# Shaping a helical minibinder for an archaeal kinase

The target, a probable thymidylate kinase from a Micrarchaeota archaeon: MGKIIVFEGLSAAGKATQSKLLLDFLEKKTKTKTMAFPTYQATEFGVLVARYLKGEFGAKEDLPEFASLLYSLDRYQFKKEIENYLKEDYYLVFDRYTTSNLAYQSAFFEGEKKQELIEWMKIVDSRMPKPDAVVFLDVPRSFTEQLILQRNQKNSLTKKDIHETDRDYEEKVRETYLQEAKKQGWIIIDCVQDNEMKSREEIHANVLSALRNKNVLP

The starting binder, 92 residues long: SRRIRRLVERYRSGEIDYDELMEEALDLLFDALFEALERMFGDPEAERRFRRIRRQFRRAFRRKDLDGMKRALEELFDLFDELMERRRRRRR

Co-folded model of the target and the binder:
Amino acid sequence: MGKIIVFEGLSAAGKATQSKLLLDFLEKKTKTKTMAFPTYQATEFGVLVARYLKGEFGAKEDLPEFASLLYSLDRYQFKKEIENYLKEDYYLVFDRYTTSNLAYQSAFFEGEKKQELIEWMKIVDSRMPKPDAVVFLDVPRSFTEQLILQRNQKNSLTKKDIHETDRDYEEKVRETYLQEAKKQGWIIIDCVQDNEMKSREEIHANVLSALRNKNVLP
Amino acid sequence: SRRIRRLVERYRSGEIDYDELMEEALDLLFDALFEALERMFGDPEAERRFRRIRRQFRRAFRRKDLDGMKRALEELFDLFDELMERRRRRRR
């Protein structure tokens, strides 16, 4: 049976880079595929997600159950494909997964409402295969903000993620990621040392070490 | 869409409460799903089944019945799995 390894983190935390590095490592040893969520313009549900992120439906803190289900449907259309790869002993490297719902859609809430939303998200994603490892790339908002501004400057046609423009929201998302990582036993990779971003190679080495410690690598 | 934005505006103004907002917003999401199902498959039996699932979900939501909502979503996912598998077989 194959494995699912998920990278999670704020926008511009390096998920795509680390997913590619892990993919390159795994491809030397086993069958591997990568996927990124949401699918944006690739599918009908991804288009709806893009519209939600542009603010076409209003403020995202007003629609947590709606957004949770919408993102879940975007993933669900690939459920059978994912299951087939797992049956064929593939390693799957995901850039975000069901685990993003838990952090993003409950971030504005505290106490009982936050717990209710987390339970809702577990229900809407309940049919999806569970990840074998979740790697949270922990980058404080101040560092991701600089990277987001550089990326948007370079690519004027890049989709604007409404989450990237709200500092308070991104901080709450990071806090929720850390809470869920502690509760669920996710791998936390500290991407900053001495007020500087670690190199992508050092982060990749830390990812490999953590995955080896969990006996997930082939 | 403009309809969901208007619902949010009504909620923020105090005209409707949170439960009303979310019931209507989720139902509009079901409208979008139905339109996608019609476009992709055009199957009258699947459409009838979808409408039953939508009613089941809405009733469960109104009653705060999490297990009922889960069952309705499982039936929805079963429906889509069946339809998507038929489509993939035709294309292979």

The site is largely helical. The target's Phe45, Phe57, Leu63, Phe66, Leu69, Leu73, Tyr76 and Trp120 offer hydrophobic surface, accompanied by charged residues such as Glu61, Asp62, Glu65 and Arg127. All structures and binding changes here come from computer prediction, with nothing measured at the bench. Each design is compared with the parent sequence, the best one so far, and changes use binder numbering.

## 1. Position 33

What does p.Leu33Ser do in binder helix 2? Predicted affinity is higher, and this becomes the parent sequence. Leucine lies against target Phe45 and Leu73, while serine reaches only Phe45. Meanwhile, binder Phe30, Phe80 and Met84 pick up target Leu69, Leu73 and Tyr76, respectively. The gain may come from this repacking more than from serine itself.

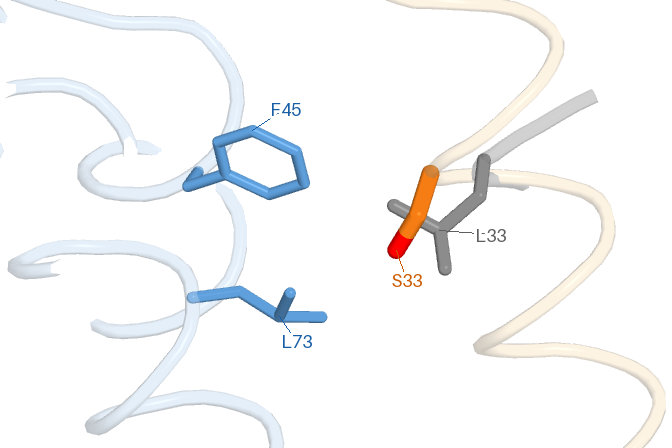
The p.Leu33Ser change beside target Phe45 and Leu73, with the old side chain gray, the new one orange and target residues blue. These views use one predicted model apiece and draw its polar contacts as dashes; a bond that most other predictions lack is treated as absent in the text.

## 2. Positions 1 and 36

How does p.Ser1Ile/p.Ala36Lys fare? Predicted affinity is far lower. Originally, the binder's terminal Ser1 only grazes target Glu56 and Phe57, and Ala36 in helix 2 grazes target Glu44. With both enlarged, no reliable complex emerges, and neither change can be singled out.

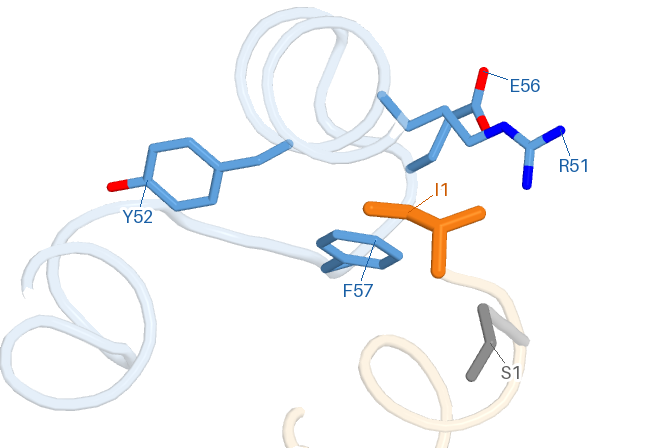
The p.Ser1Ile change, drawn on the parent's pose, near target Arg51, Glu56 and Phe57.

## 3. Position 73

Does p.Leu73Ile matter in helix 4? Predicted affinity is essentially unchanged. The binder side chain trades target Trp120 for Ile123, apparently exchanging one hydrophobic contact for a comparable one. The parent keeps leucine.

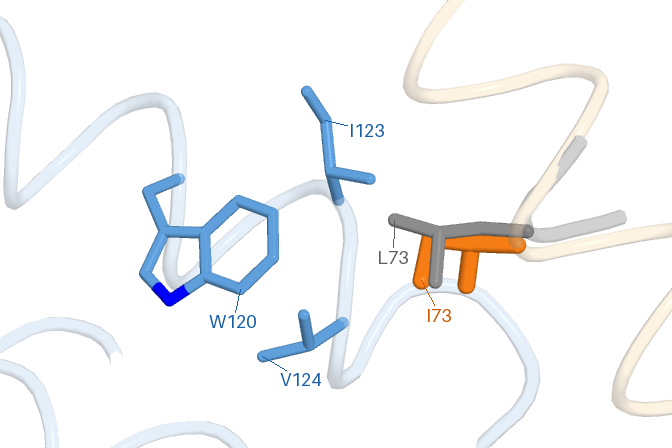
The p.Leu73Ile change among target Trp120, Ile123 and Val124.

## 4. Position 8

What follows from p.Val8Lys in helix 1? The result is much lower predicted affinity. Valine rests on target Asp62 and Leu63; lysine leaves Leu63, touches Gly58 and forms a salt bridge with Asp62. Binder Leu21 now reaches Leu63, but binder Ile4 loses it, and binder Arg5 loses both target Phe57 and its hydrogen bond to the Gly55 backbone. The long side chain seems to disturb more than its salt bridge repays.

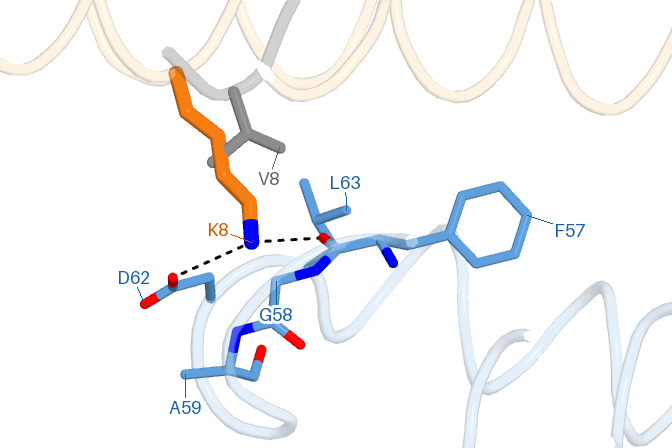
The p.Val8Lys change near target Gly58, Asp62 and Leu63.

## 5. Positions 12 and 18

What about p.Arg12Leu/p.Tyr18Glu, in helices 1 and 2? Predicted affinity drops sharply, and the binder cannot be placed with confidence. In the parent, binder Arg12 forms salt bridges with target Glu61 and Asp62, while binder Tyr18 lies against target Pro64 and hydrogen-bonds to Glu65 and Lys113. Removing a positive charge and adding a negative one plausibly suits this acidic stretch poorly, though the two effects cannot be separated.

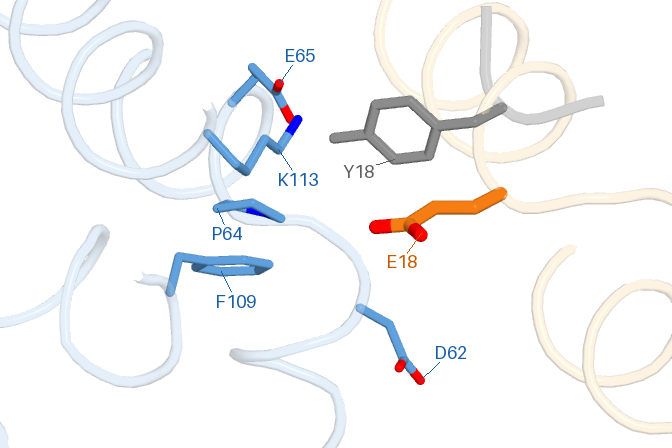
The p.Tyr18Glu change near target Pro64, Glu65 and Lys113.

## 6. Position 74

Where does p.Glu74Gln, in helix 4, lead? Predicted affinity stays about level. Glutamine keeps the backbone hydrogen bond to target Arg127, packs against that residue and adds hydrogen bonds to it and Ser126. These extra contacts bring no clear benefit, so glutamate stays.

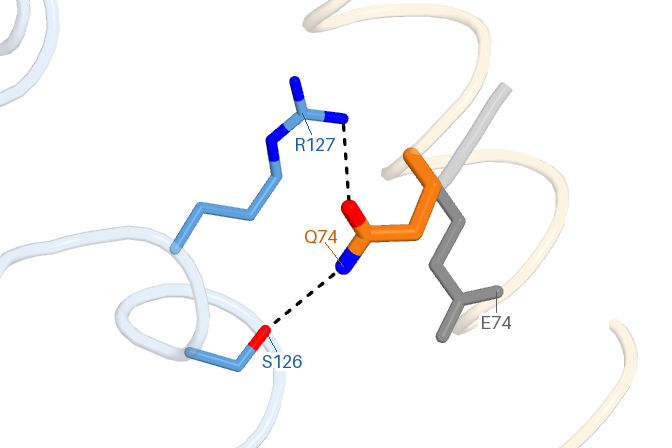
The p.Glu74Gln change beside target Ser126 and Arg127.

## 7. Positions 8 and 36

How does the binder respond to p.Val8Ile/p.Ala36Arg? Its predicted affinity is far lower, with no dependable binding arrangement. Isoleucine adds bulk where valine meets target Asp62 and Leu63, and arginine replaces a small residue near target Glu44. Crowding at either place is possible, and the opposite charge nearby evidently does not rescue the pair.

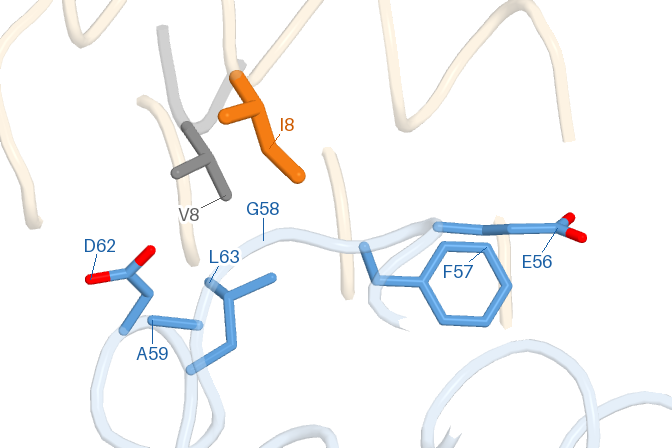
The p.Val8Ile change near target Phe57, Asp62 and Leu63.

## 8. Position 12

What happens with p.Arg12His? Predicted affinity hardly moves. Salt bridges to target Glu61 and Asp62 give way to a hydrogen bond and packing with Asp62, which binder Tyr11 no longer touches. A polar partner for Asp62 may be enough here. The parent retains arginine.

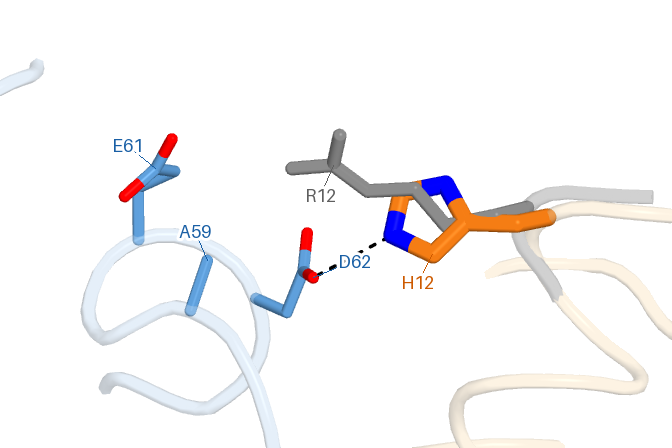
The p.Arg12His change facing target Glu61 and Asp62.

## 9. Positions 30 and 78

What comes of p.Phe30Glu/p.Asp78Asn, in helices 2 and 4? A steep fall in predicted affinity, and no trustworthy model of the complex. The first change puts a charge where an aromatic ring touches target Leu69. The second neutralizes the salt-bridge partner of target Arg127. Either could be costly.

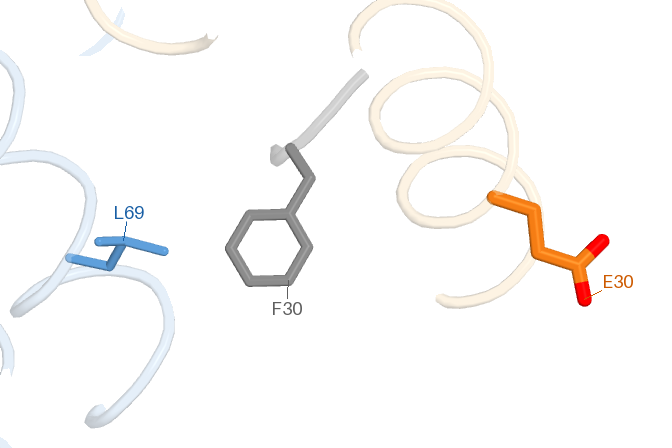
The p.Phe30Glu change, drawn on the parent's pose, beside target Leu69.

## 10. Positions 8 and 30

How does p.Val8Ile/p.Phe30Val compare? Predicted affinity is much lower, and the binder's placement is uncertain. Both positions stay hydrophobic, but one grows beside target Asp62 and Leu63 while the other shrinks beside target Leu69. Shape may therefore matter as well as hydrophobicity. Isoleucine at position 8 has now accompanied two large losses, though never alone.

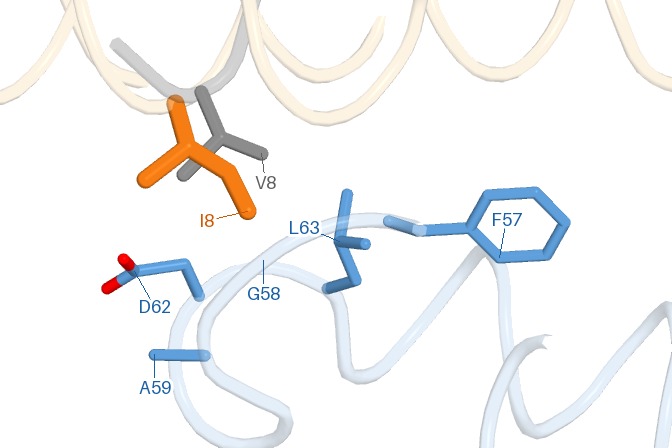
The p.Val8Ile change, drawn on the parent's pose, near target Gly58, Asp62 and Leu63.

## 11. Position 78

What is the effect of p.Asp78Glu? Predicted affinity is lower. Aspartate forms a salt bridge with target Arg127, which the longer glutamate merely brushes. Binder Glu74 also loses its backbone hydrogen bond to Arg127, although binder Phe77 gains one to target Tyr76. The charge is the same, so its placement appears to count.

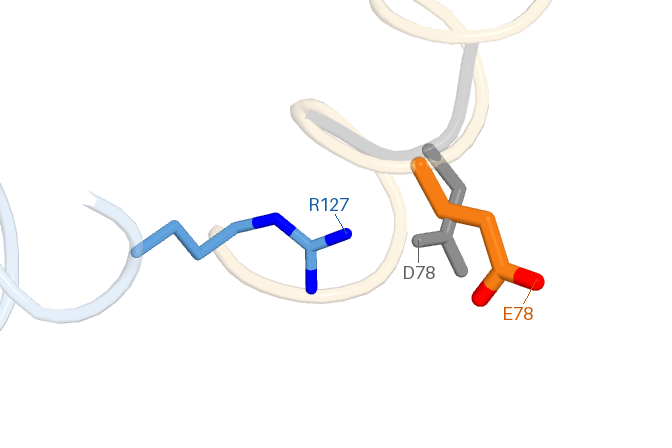
The p.Asp78Glu change beside target Arg127.

## 12. Position 70

What does p.Lys70Leu bring to helix 4? Much lower predicted affinity, without a credible docked structure. Lysine lies against target Ile123, presumably through its hydrocarbon stem. Leucine might seem a natural partner for isoleucine, so this contact does not explain the loss.

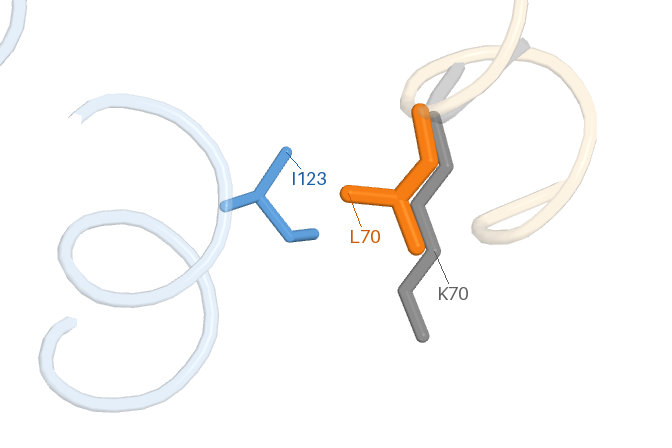
The p.Lys70Leu change, drawn on the parent's pose, next to target Ile123.

## 13. Positions 33 and 77

How does p.Ser33Ile/p.Phe77Tyr turn out? Predicted affinity is higher, and both changes enter the parent sequence. Binder position 33 shifts from target Phe45 to Leu73. In helix 4, tyrosine preserves phenylalanine's packing against target Tyr76 and Arg127 and adds hydrogen bonds to Ser72 and the Val124 backbone, as its hydroxyl would allow.

Binder Ala36 also gains target Phe45, and binder Arg39 and Met40 settle against target Glu44, while a few contacts from binder Arg5, Tyr11 and Tyr18 disappear. The new hydrogen bonds are an attractive explanation, but neither change is tested alone.

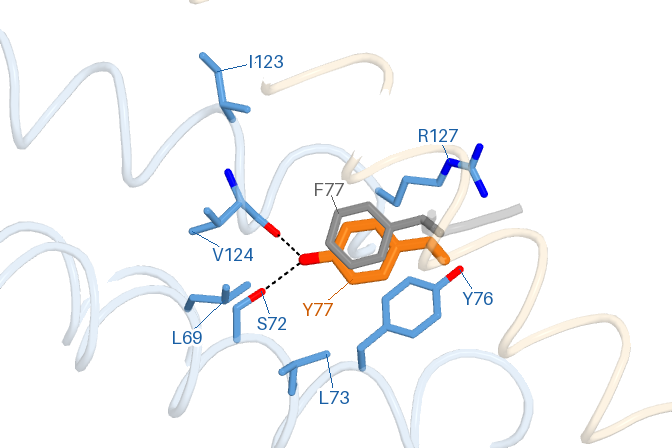
The p.Phe77Tyr change among target Ser72, Tyr76, Val124 and Arg127.

## 14. Positions 4 and 32

What results from p.Ile4Val/p.Ala32Glu, in helices 1 and 2? This design has higher predicted affinity and becomes the parent sequence. Valine keeps isoleucine's contacts with target Phe57, Leu63 and Phe66. Where alanine scarcely reaches target Leu48, glutamate lies along Leu48 and Phe57 and forms a salt bridge with Arg51. Binder Tyr11, Met40 and Tyr77 also gain target Asp62, Phe45 and Leu73, respectively. Glutamate's hydrocarbon stem and charged tip seem well matched to this spot, though valine may share the credit.

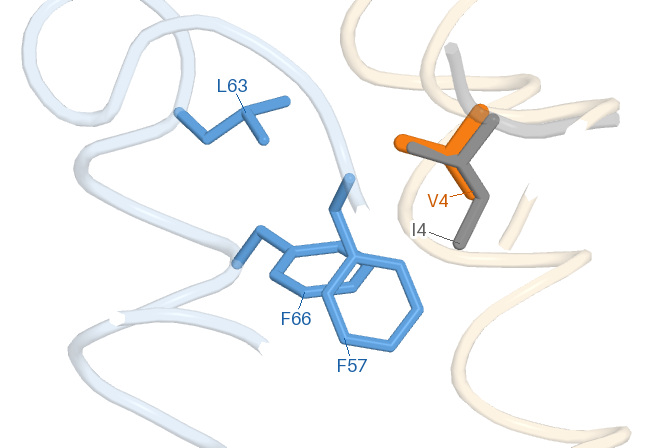
The p.Ile4Val change against target Phe57, Leu63 and Phe66.

## 15. Positions 1 and 33

What about p.Ser1Pro/p.Ile33Met? Predicted affinity is far lower. Proline keeps serine's contact with target Phe57 but exchanges Glu56 for Arg51, and binder Glu32 loses its salt bridge to that arginine. Methionine touches target Phe45 and Leu73, as isoleucine does in the current parent, yet binder Met40 loses target Glu44 and Phe45. Proline may disrupt the salt bridge, or methionine may unsettle helix 2.

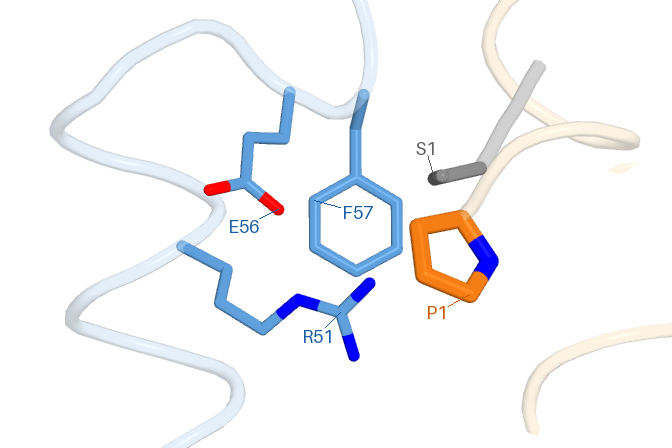
The p.Ser1Pro change near target Arg51, Glu56 and Phe57.

## 16. Positions 8 and 80

Where does p.Val8Ala/p.Phe80Leu leave the binder? Predicted affinity is about the same, so the parent stands. Alanine gives up target Leu63 and only skims Asp62. In helix 4, leucine keeps target Tyr76 but loses Phe45 and Gln77. Binder Ser1 and Val4 shed contacts too. New salt bridges, from binder Asp81 to target Arg127 and binder Glu85 to target Lys80, may compensate.

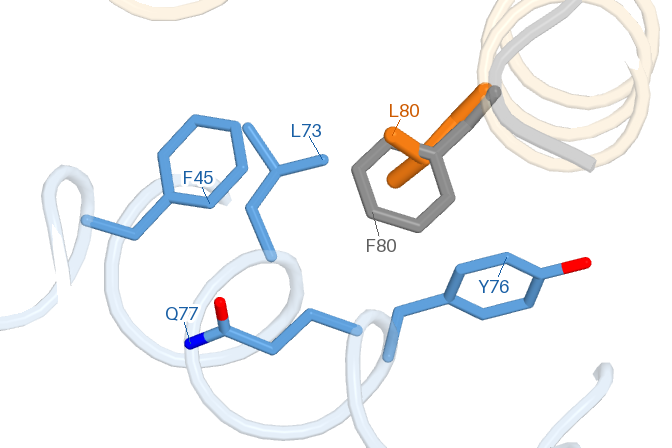
The p.Phe80Leu change near target Phe45, Tyr76 and Gln77.

## What the target asks of a binder

The best is design 14, which differs from the start by p.Ile4Val/p.Ala32Glu/p.Leu33Ile/p.Phe77Tyr. Its predicted affinity is far higher, and its interface is modelled with confidence.

Its sequence: SRRVRRLVERYRSGEIDYDELMEEALDLLFDEIFEALERMFGDPEAERRFRRIRRQFRRAFRRKDLDGMKRALEELYDLFDELMERRRRRRR

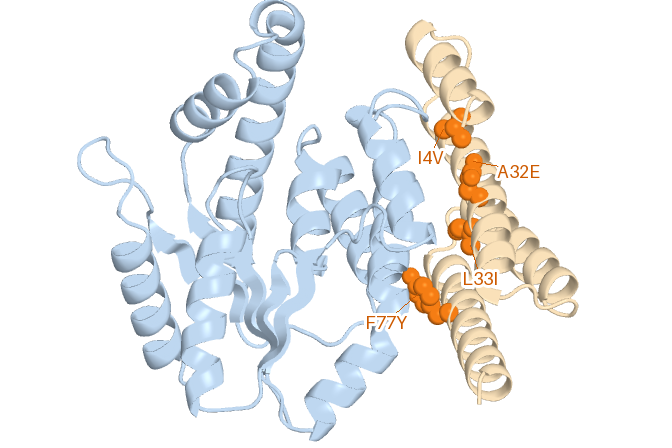
The final complex, with the target pale blue, the binder pale orange and side chains that differ from the start as orange spheres.

The predictions favor a hydrophobic center. Binder Val4, Met22, Leu26 and Leu29 cover the patch formed by target Phe57, Leu63, Phe66 and Leu69. Binder Ile33 meets target Phe45 and Leu73, and binder Leu73, where isoleucine also serves, meets target Trp120.

Around this center, they favor well-placed polar groups on the binder: Glu32 for target Arg51, Tyr77 for target Ser72 and the Val124 backbone, Asp78 for target Arg127, and arginine or histidine at 12 for target Asp62. Support for Glu32 and Tyr77 comes only from paired changes. Position 8 appears to need a small side chain.

The single changes to avoid, by these predictions, are lysine at 8, leucine at 70 and glutamate at 78. Less certainly, because they come from pairs, the predictions also discourage isoleucine at 8, long basic residues at 36, and replacing binder Ser1, Tyr18 or Phe30.